# A helical minibinder against restriction endonuclease subunit S

Target, restriction endonuclease subunit S from Actinomycetes (possibly a single domain): MPCIHYGQIYTKYGLFASKSYTFIDSECASKQRFAHKNDIVMAVTSENIEDVCKCVAWFGEEDAAVSGHSAIIRHNQNAKYLVYYFHSSMFFLQKKKLAHGTKVIEVTPSDLLDVKIPVPPLEVQRQIVQILDRFDALCNDLTQGLPAEIEARRKQYEYYRDQLLTFKRA

Starting binder, 85 residues: SNDDLMNGLAKILRLLFREIREKFKKNPKKRKLLRELRRIYKEAMRLIRNYFKSKDPKEKLEYYKESLEKGDEFFDQGEEIMAVK

Modelled complex:
């Protein structure tokens, strides 16, 4: 049965996954927590601040066992919208304030309760996701080239990606 | 809000139009495709401007929907430009 290891969330998975890289037997699975389709699995422990709280939306047809050092986020929103937000600069600023430790950096489940996420109507979330998916695809095509050019363009694209996730105070 | 989405869409389309044009401006095989991209871009920006200028909620909603559709056309054209050798 599929298994998601917390280290793979920031090394191997993109923002969304329908398949895992690892599997566990039924004996180990009986002791584990499970992510259901549409759940978000977040690595809440890492060796650096950049990787802590990176997450993946699970869209696999089977439930996936989730290793320690991970949180399962169940929600009633658009899963892709939430994952995009959790990788944004607006969330990065929040997790910097919430994170603990130096060698092993952690954001606890109780810390996550203090995270503020803008929650527009579901249709707006869907429209934002559609635009972001198309934007990311074109940006990846445009940045095929030298590594230095790729990094500079990635930072530029992340800035414009975040503009769709920024909401003015009414 | 819909205003925030339209502002973000405009910024993204503006960036992509500039980047695609700059990357391919000297490629004669893509010249017609780039002219079409420019036409789509201008229409998308017109629709977004009309969205912000509209005072009638029903008319604003129509411009909002048309802007999203034109944005999809822009993305489609951009993808076609990337696919042509």
């Amino acid at each position: 049965m599929p298994c998601i290891h917390y280290g793979q969330i920031y090394t191997k998975y993109g923002l969304f996954a329908s398949k895992s890289y690892t599997f566990i037997d039924s004996e180990c699975a009986s002791k584990q927590r499970f992510a259901h389709k549409n759940d978000i699995v977040m690595a809440v422990t890492s060796e650096n601040i950049e990787d802590v709280c990176k997450c993946v939306a699970w869209f696999g047809e089977e439930d996936a066992a989730v290793s320690g050092h991970s949180a399962i986020i169940r929600h009633n929103q658009n899963a892709k919208y939430l994952v995009y937000y959790f990788h944004s600069s607006m969330f990065f600023l929040q997790k910097k304030k919430l994170a603990h430790g130096t060698k092993v950096i952690e954001v606890t489940p109780s810390d996550l309760l203090d995270v503020k996420i803008p929650v527009p109507p579901l249709e707006v979330q869907r429209q934002i996701v559609q635009i972001l998916d198309r934007f990311d695809a074109l940006c990846n095509d445009l940045t095929q080239g030298l590594p230095a050019e790729i990094e500079a363009r990635r930072k530029q694209y992340e800035y414009y990606r975040d503009q769709l996730l920024t909401f003015k105070r009414a | 809000s819909n205003d925030d989405l339209m502002n973000g869409l405009a910024k993204i389309l503006r960036l992509l139009f500039r980047e695609i044009r700059e990357k391919f401006k000297k490629n004669p095989k893509k010249r017609k495709l780039l002219r079409e991209l420019r036409r789509i871009y201008k229409e998308a920006m017109r629709l977004i401007r009309n969205y912000f200028k509209s005072k009638d909620p029903k008319e604003k909603l129509e411009y909002y929907k048309e802007s999203l559709e034109k944005g999809d056309e822009f993305f489609d054209q951009g993808e076609e430009i990337m696919a042509v050798k």

The site is a largely helical target surface. Ile131, Phe135, Leu138, Leu142, Tyr160 and Leu164 form a hydrophobic strip, flanked by Arg134, Arg153 and several glutamines, with loop residues Phe167 and Lys168 at one end. Binder helices 1 and 3 lie against it. Throughout, residues numbered above 100 belong to the target and the rest to the binder.

All structures and binding outcomes here are computed, not measured. Each variant is built on and compared with the reference, the best design so far.

## The faces of helices 1 and 3

The first variant is K11Y/F75R. Binder Lys11 packs against target Tyr160 and Gln163 and hydrogen-bonds to the latter, while Phe75 lies on Ile131, Arg134 and Leu138. Probably, the pair leaves the binder holding the target far less tightly. No reliable pose emerges. Arg75 would bring positive charge to a hydrophobic patch beside Arg134, a plausible cause, though Tyr11 may contribute. The starting design remains the reference.

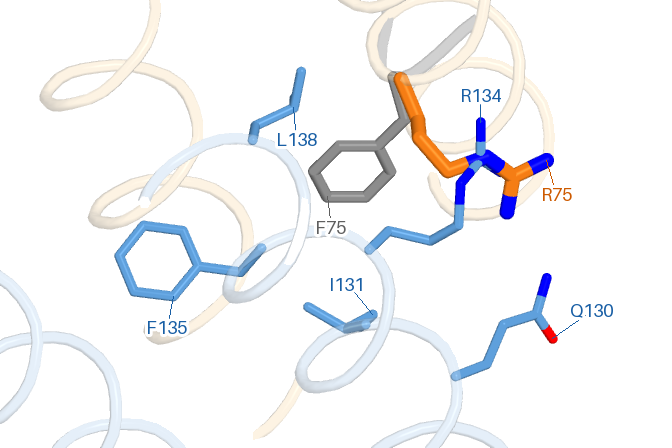
F75R, overlaid on the reference pose near target Ile131, Arg134 and Leu138, with the old side chain gray, the new one orange and target residues blue. Here and below, any dashes link polar atoms that lie close in one sampled model; only those that persist from model to model count as bonds in the text.

G8P replaces a helix 1 glycine that only grazes target Leu164. For this binder, the substitution is predicted to help binding. Pro8 packs against Gln163 and Leu164, although Lys11 loses its hydrogen bond to Gln163. Proline often strains a helix, but here its compact ring seems to fill space that glycine leaves empty. G8P enters the reference.

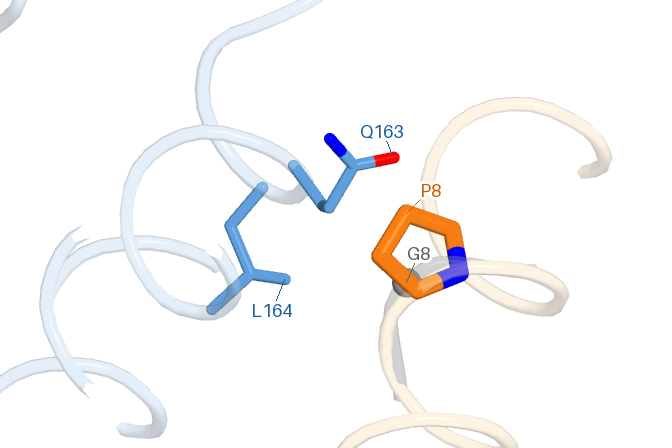
G8P beside target Gln163 and Leu164.

In L15F/D72M, the outgoing Leu15 rests on target Phe135, Gln156 and Tyr160, and Asp72, on helix 3, forms a salt bridge with Arg134. Following these substitutions, the target is expected to be bound better than by the reference. Phe15 keeps the same partners, while Met72 trades the salt bridge for packing on Gln130. A ring may suit the aromatic neighbors of position 15, and Asp76 and Glu79 still pair with Arg134, but neither substitution can be credited alone. Both are carried forward.

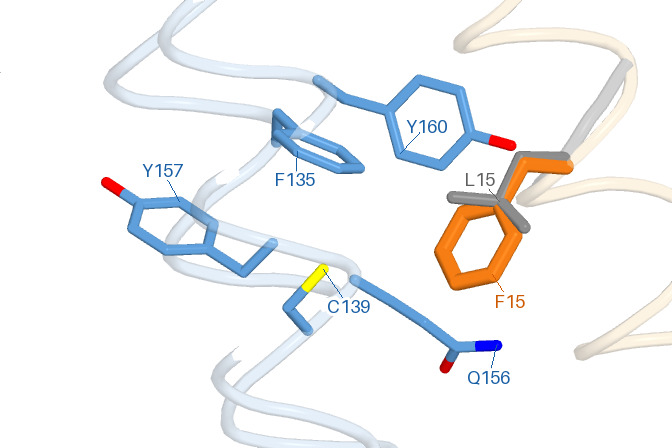
L15F among target Phe135, Gln156 and Tyr160.

## The ends of the interface and the aromatic patch

D4S/E79F alters two acidic residues. Asp4 packs on target Phe167 and hydrogen-bonds to the Lys168 backbone, and Glu79 pairs with Arg134 while touching Leu138. In this mutant, predicted binding is greatly diminished. Ser4 hardly reaches the loop, and Phe79 packs on Arg134, Ala137 and Leu138. Phe15 also gains contact with Tyr157, and Met72 with Arg134. The added packing apparently cannot repay the lost polar interactions, though the cost of each is unresolved.

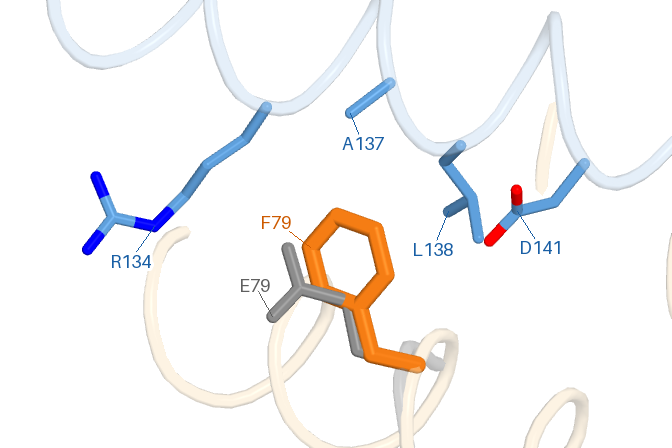
E79F near target Arg134, Ala137 and Leu138.

P8G/M82I removes the proline lying on target Gln163 and Leu164 and replaces Met82, which spans Leu138, Asp141 and Leu142. The pair probably leaves the binder gripping less tightly. Gly8 barely meets its neighbors and Ile82 no longer reaches Leu138, although Leu5, Lys11 and Phe15 pick up contacts. The reversion fits the earlier gain from proline, so the effect of the shorter, branched Ile82 remains uncertain.

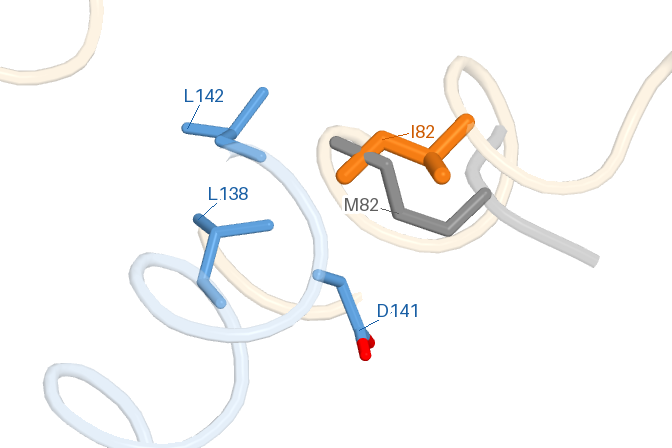
M82I beside target Leu138, Asp141 and Leu142.

F15G/E79F changes the ring contacting target Phe135, Gln156 and Tyr160, together with the glutamate paired to Arg134. For this binder, the combination is predicted to hinder binding severely. The model cannot settle on a pose. Glycine would leave a cavity and loosen helix 1, but E79F has now appeared in two large losses, so either substitution could be responsible.

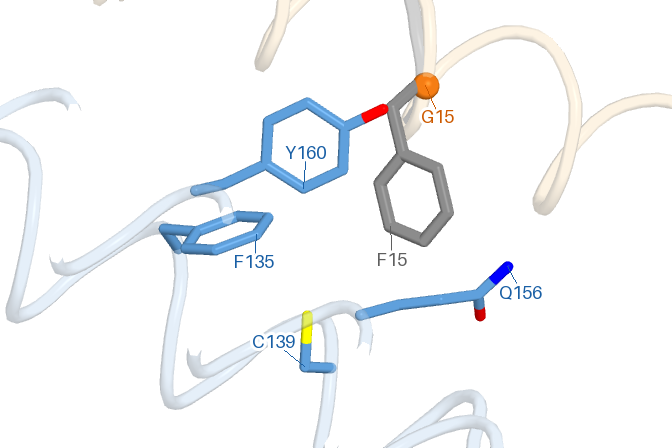
F15G, overlaid on the reference pose near target Phe135, Gln156 and Tyr160.

## Peripheral positions and the patch around Ile131

N2L/S67A changes Asn2 on helix 1 and Ser67 on helix 3, neither in steady contact with the target. With this pair, the target should be bound about as well as by the reference, according to the prediction. Leu2 brushes target Val124 and Ala67 stays out of contact. Elsewhere, Leu5 gains packing on Ile128 and Glu19 on Arg153, evidently too little to matter. The reference stands.

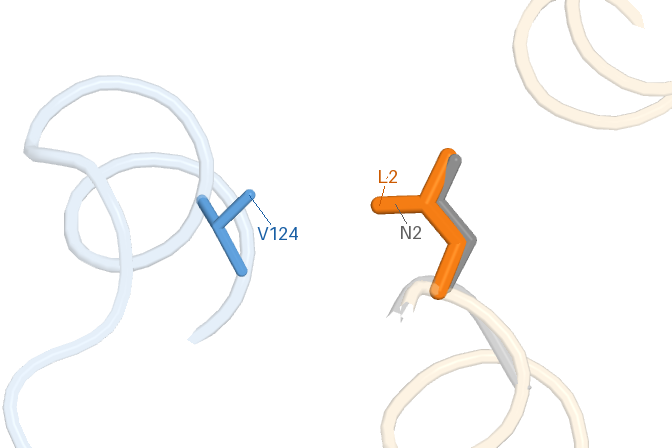
N2L near target Val124.

L9F/F75K replaces two residues that share target Ile131, with Phe75 also covering Arg134 and Leu138. The mutant's predicted binding is sharply diminished. No trustworthy pose is found. Like arginine, lysine at position 75 would sacrifice ring packing and crowd Arg134 with like charge, although Phe9 is not tested separately.

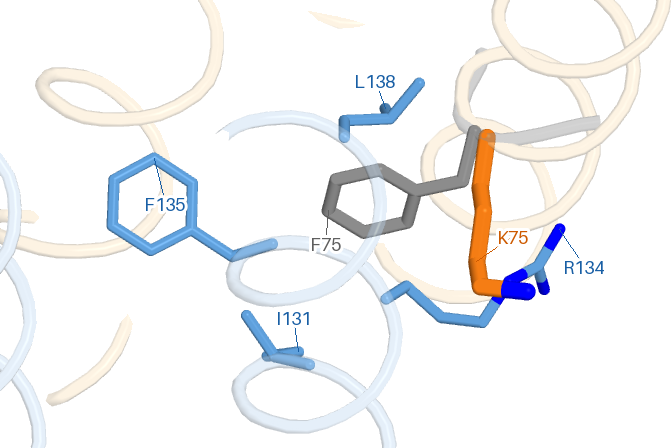
F75K, overlaid on the reference pose near target Ile131, Arg134 and Leu138.

R21D reverses the charge of a helix 1 residue with no steady target contact. It probably leaves the binder holding on about as tightly. Asp21 likewise makes no contact, suggesting that charge matters little this far from the target. The reference keeps Arg21.

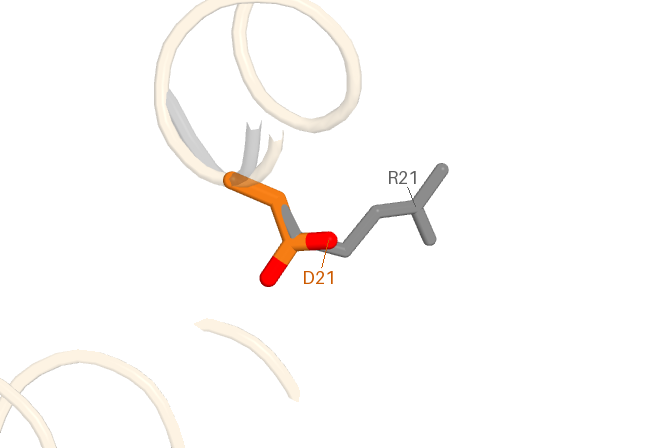
R21D, with no target residue close enough to draw.

N2K/F75Y changes the non-contacting Asn2 and adds a hydroxyl to the ring lying on target Ile131, Arg134 and Leu138. For this binder, the pair is expected to hinder binding greatly. The placement on the target becomes unreliable. Since position 2 accepts leucine, Tyr75 is the likelier cause, perhaps because the patch has no room or partner for a hydroxyl. An effect of the charge on Lys2 cannot be excluded.

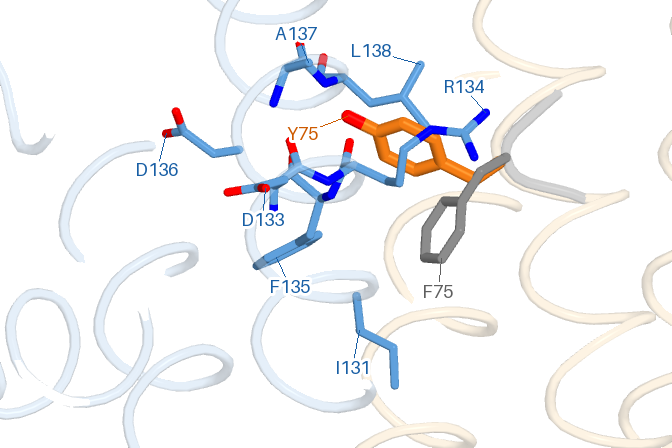
F75Y, overlaid on the reference pose near target Ile131, Arg134, Phe135 and Leu138.

M6L substitutes another helix 1 residue lacking steady target contact. Following it, the target is predicted to be bound about as well as by the reference. Leu6 stays off the interface, while neighboring Leu5 gains contact with target Ile128. The two similar hydrophobic side chains seem interchangeable here, and Met6 is retained.

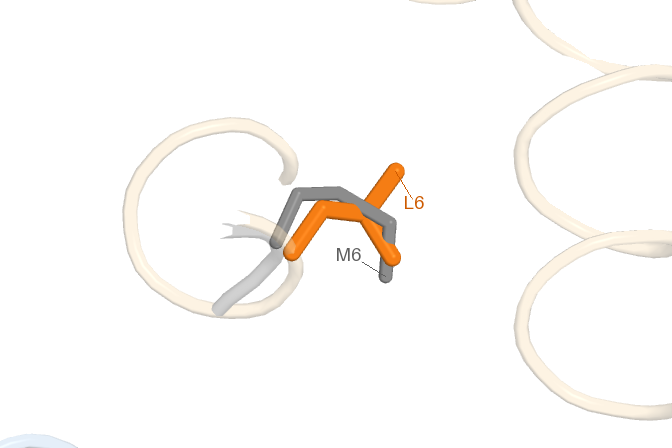
M6L, with no target residue within drawing range.

## Along helix 1 and its contacts beside helix 3

E19K reverses the charge of the glutamate that forms a salt bridge with target Arg153. In this mutant, computed binding is drastically diminished. No dependable pose remains. Because the substitution comes alone, the loss belongs to position 19, most likely through attraction to Arg153 turning into repulsion.

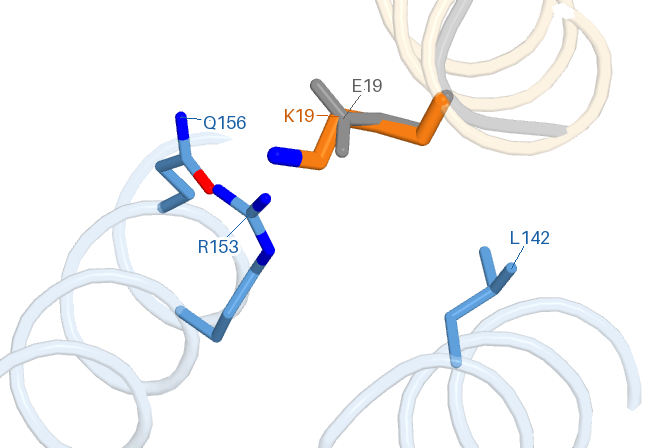
E19K, overlaid on the reference pose near target Leu142, Arg153 and Gln156.

N2D/F15I combines a change at the non-contacting Asn2 with replacement of the ring on target Phe135, Gln156 and Tyr160. Probably, it leaves the binder less tightly bound. Asp2 makes no steady contact, and Ile15 keeps only Tyr160. The branched isoleucine appears unable to span the patch as leucine and phenylalanine do, making it the likelier cause.

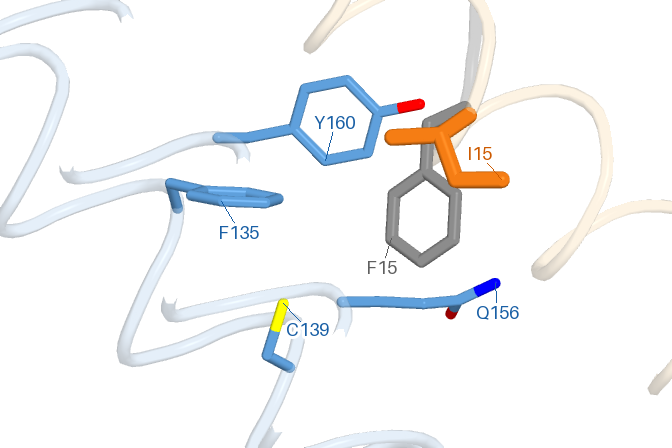
F15I near target Phe135, Gln156 and Tyr160.

L5F enlarges a residue that packs on target Gln127 and Ile131. For this binder, the substitution hinders predicted binding. Phe5 keeps both partners and adds Ile128 and Leu164, so the contacts do not explain the loss. The ring may be too bulky to sit comfortably.

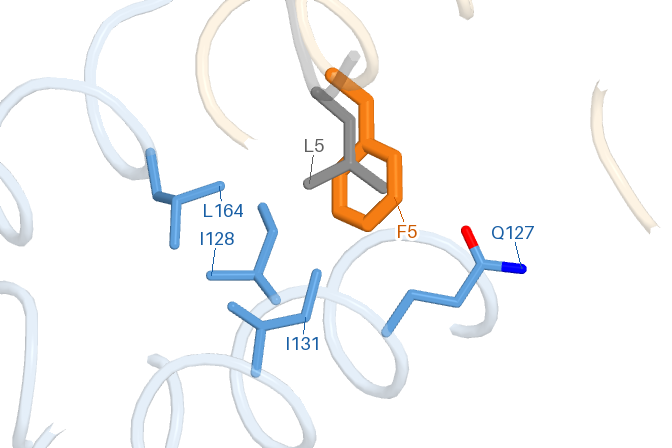
L5F among target Gln127, Ile128, Ile131 and Leu164.

In K23F/F75V, the original Lys23 hydrogen-bonds to the backbone of target Asp141 and Leu142, and Phe75 covers Ile131, Arg134 and Leu138. After these substitutions, the target is expected to be bound far worse than by the reference. No convincing pose results. Phe23 cannot donate side-chain hydrogen bonds and valine is probably too short to fill the patch, so both may contribute.

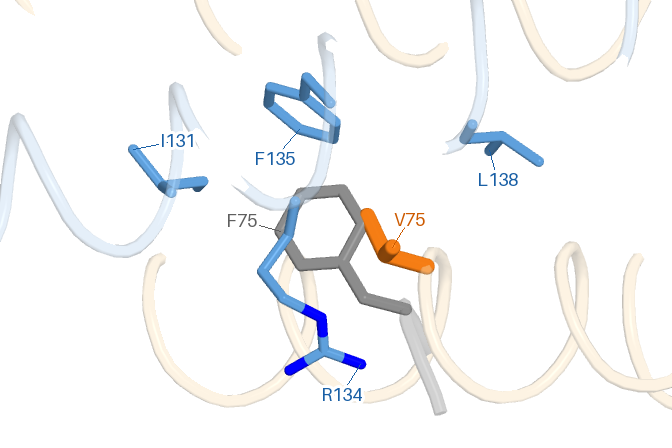
F75V, overlaid on the reference pose near target Ile131, Arg134 and Leu138.

N2V changes only the non-contacting asparagine at the start of helix 1. The mutant's predicted binding is essentially preserved. Val2 just grazes target Val124, as leucine does, which suggests that this position is too peripheral to offer much. Asn2 stays.

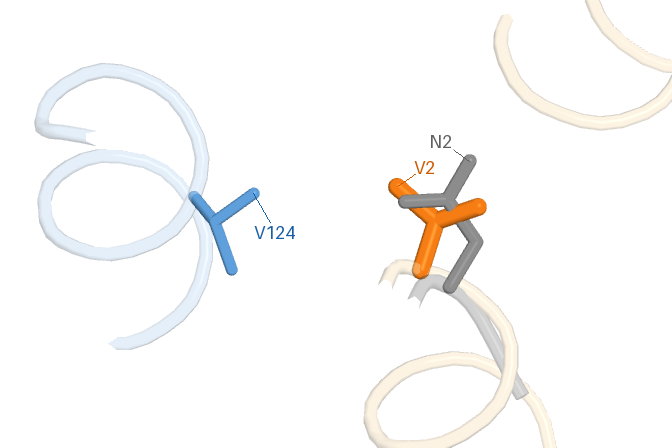
N2V near target Val124.

L9Y puts an aromatic ring in place of the leucine on target Ile131. It probably leaves the binder attached about as tightly, and is not adopted. Tyr9 still packs on Ile131, while Leu5 loses that contact. This tolerance for a ring points toward Lys75 as the main problem in L9F/F75K.

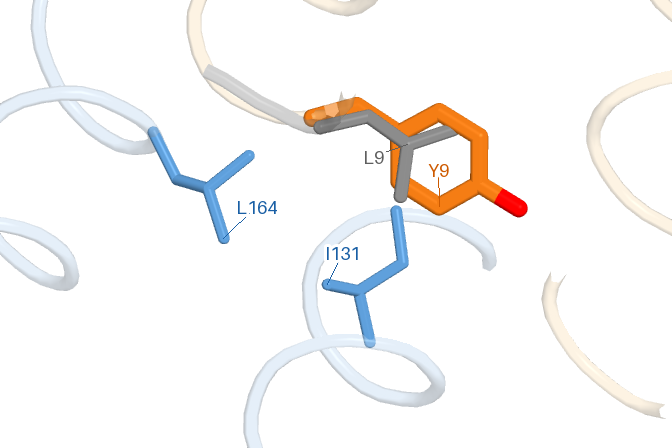
L9Y near target Ile131 and Leu164.

## The whole interface

The best design is G8P/L15F/D72M, with a confidently modelled interface and far better predicted binding than the start.

Final binder: SNDDLMNPLAKILRFLFREIREKFKKNPKKRKLLRELRRIYKEAMRLIRNYFKSKDPKEKLEYYKESLEKGMEFFDQGEEIMAVK

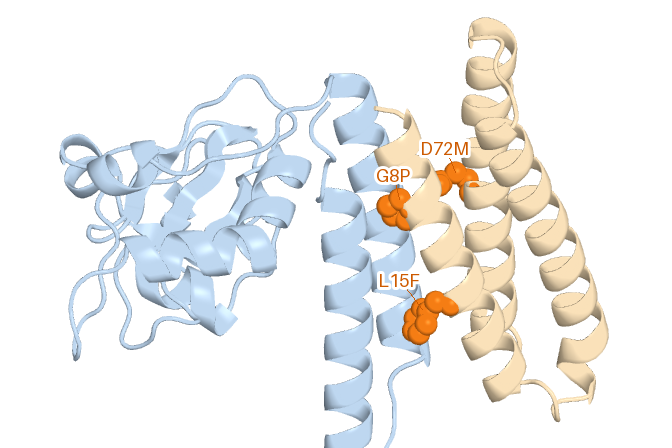
The final complex, with the target pale blue, the binder pale orange and side chains that differ from the start shown as orange spheres.

The predictions favor close-fitting hydrophobic side chains along the target's strip. On helix 1, that means leucine at position 5 and proline at 8, against Gln163 and Leu164. Phe15, introduced together with Met72, is favored between Phe135 and Tyr160. Ile12, Leu16, Ile20 and Met82 complete the packing, though none is tested alone. On helix 3, phenylalanine appears best at position 75: every replacement tried loses the pose, albeit always alongside another substitution.

Around the strip, the predictions favor acidic residues facing the target's arginines, most clearly Glu19 at Arg153, with Asp76 and Glu79 at Arg134. The backbone hydrogen bonds from Asp4 and Lys23 also look worth keeping. Positions 2, 6, 9, 21 and 67 allow some variation without predicted gain. The changes to avoid are positive charge beside the target's arginines, small or branched side chains at 15 and 75, and rings at 5 or 79, where extra contacts come with weaker predicted binding.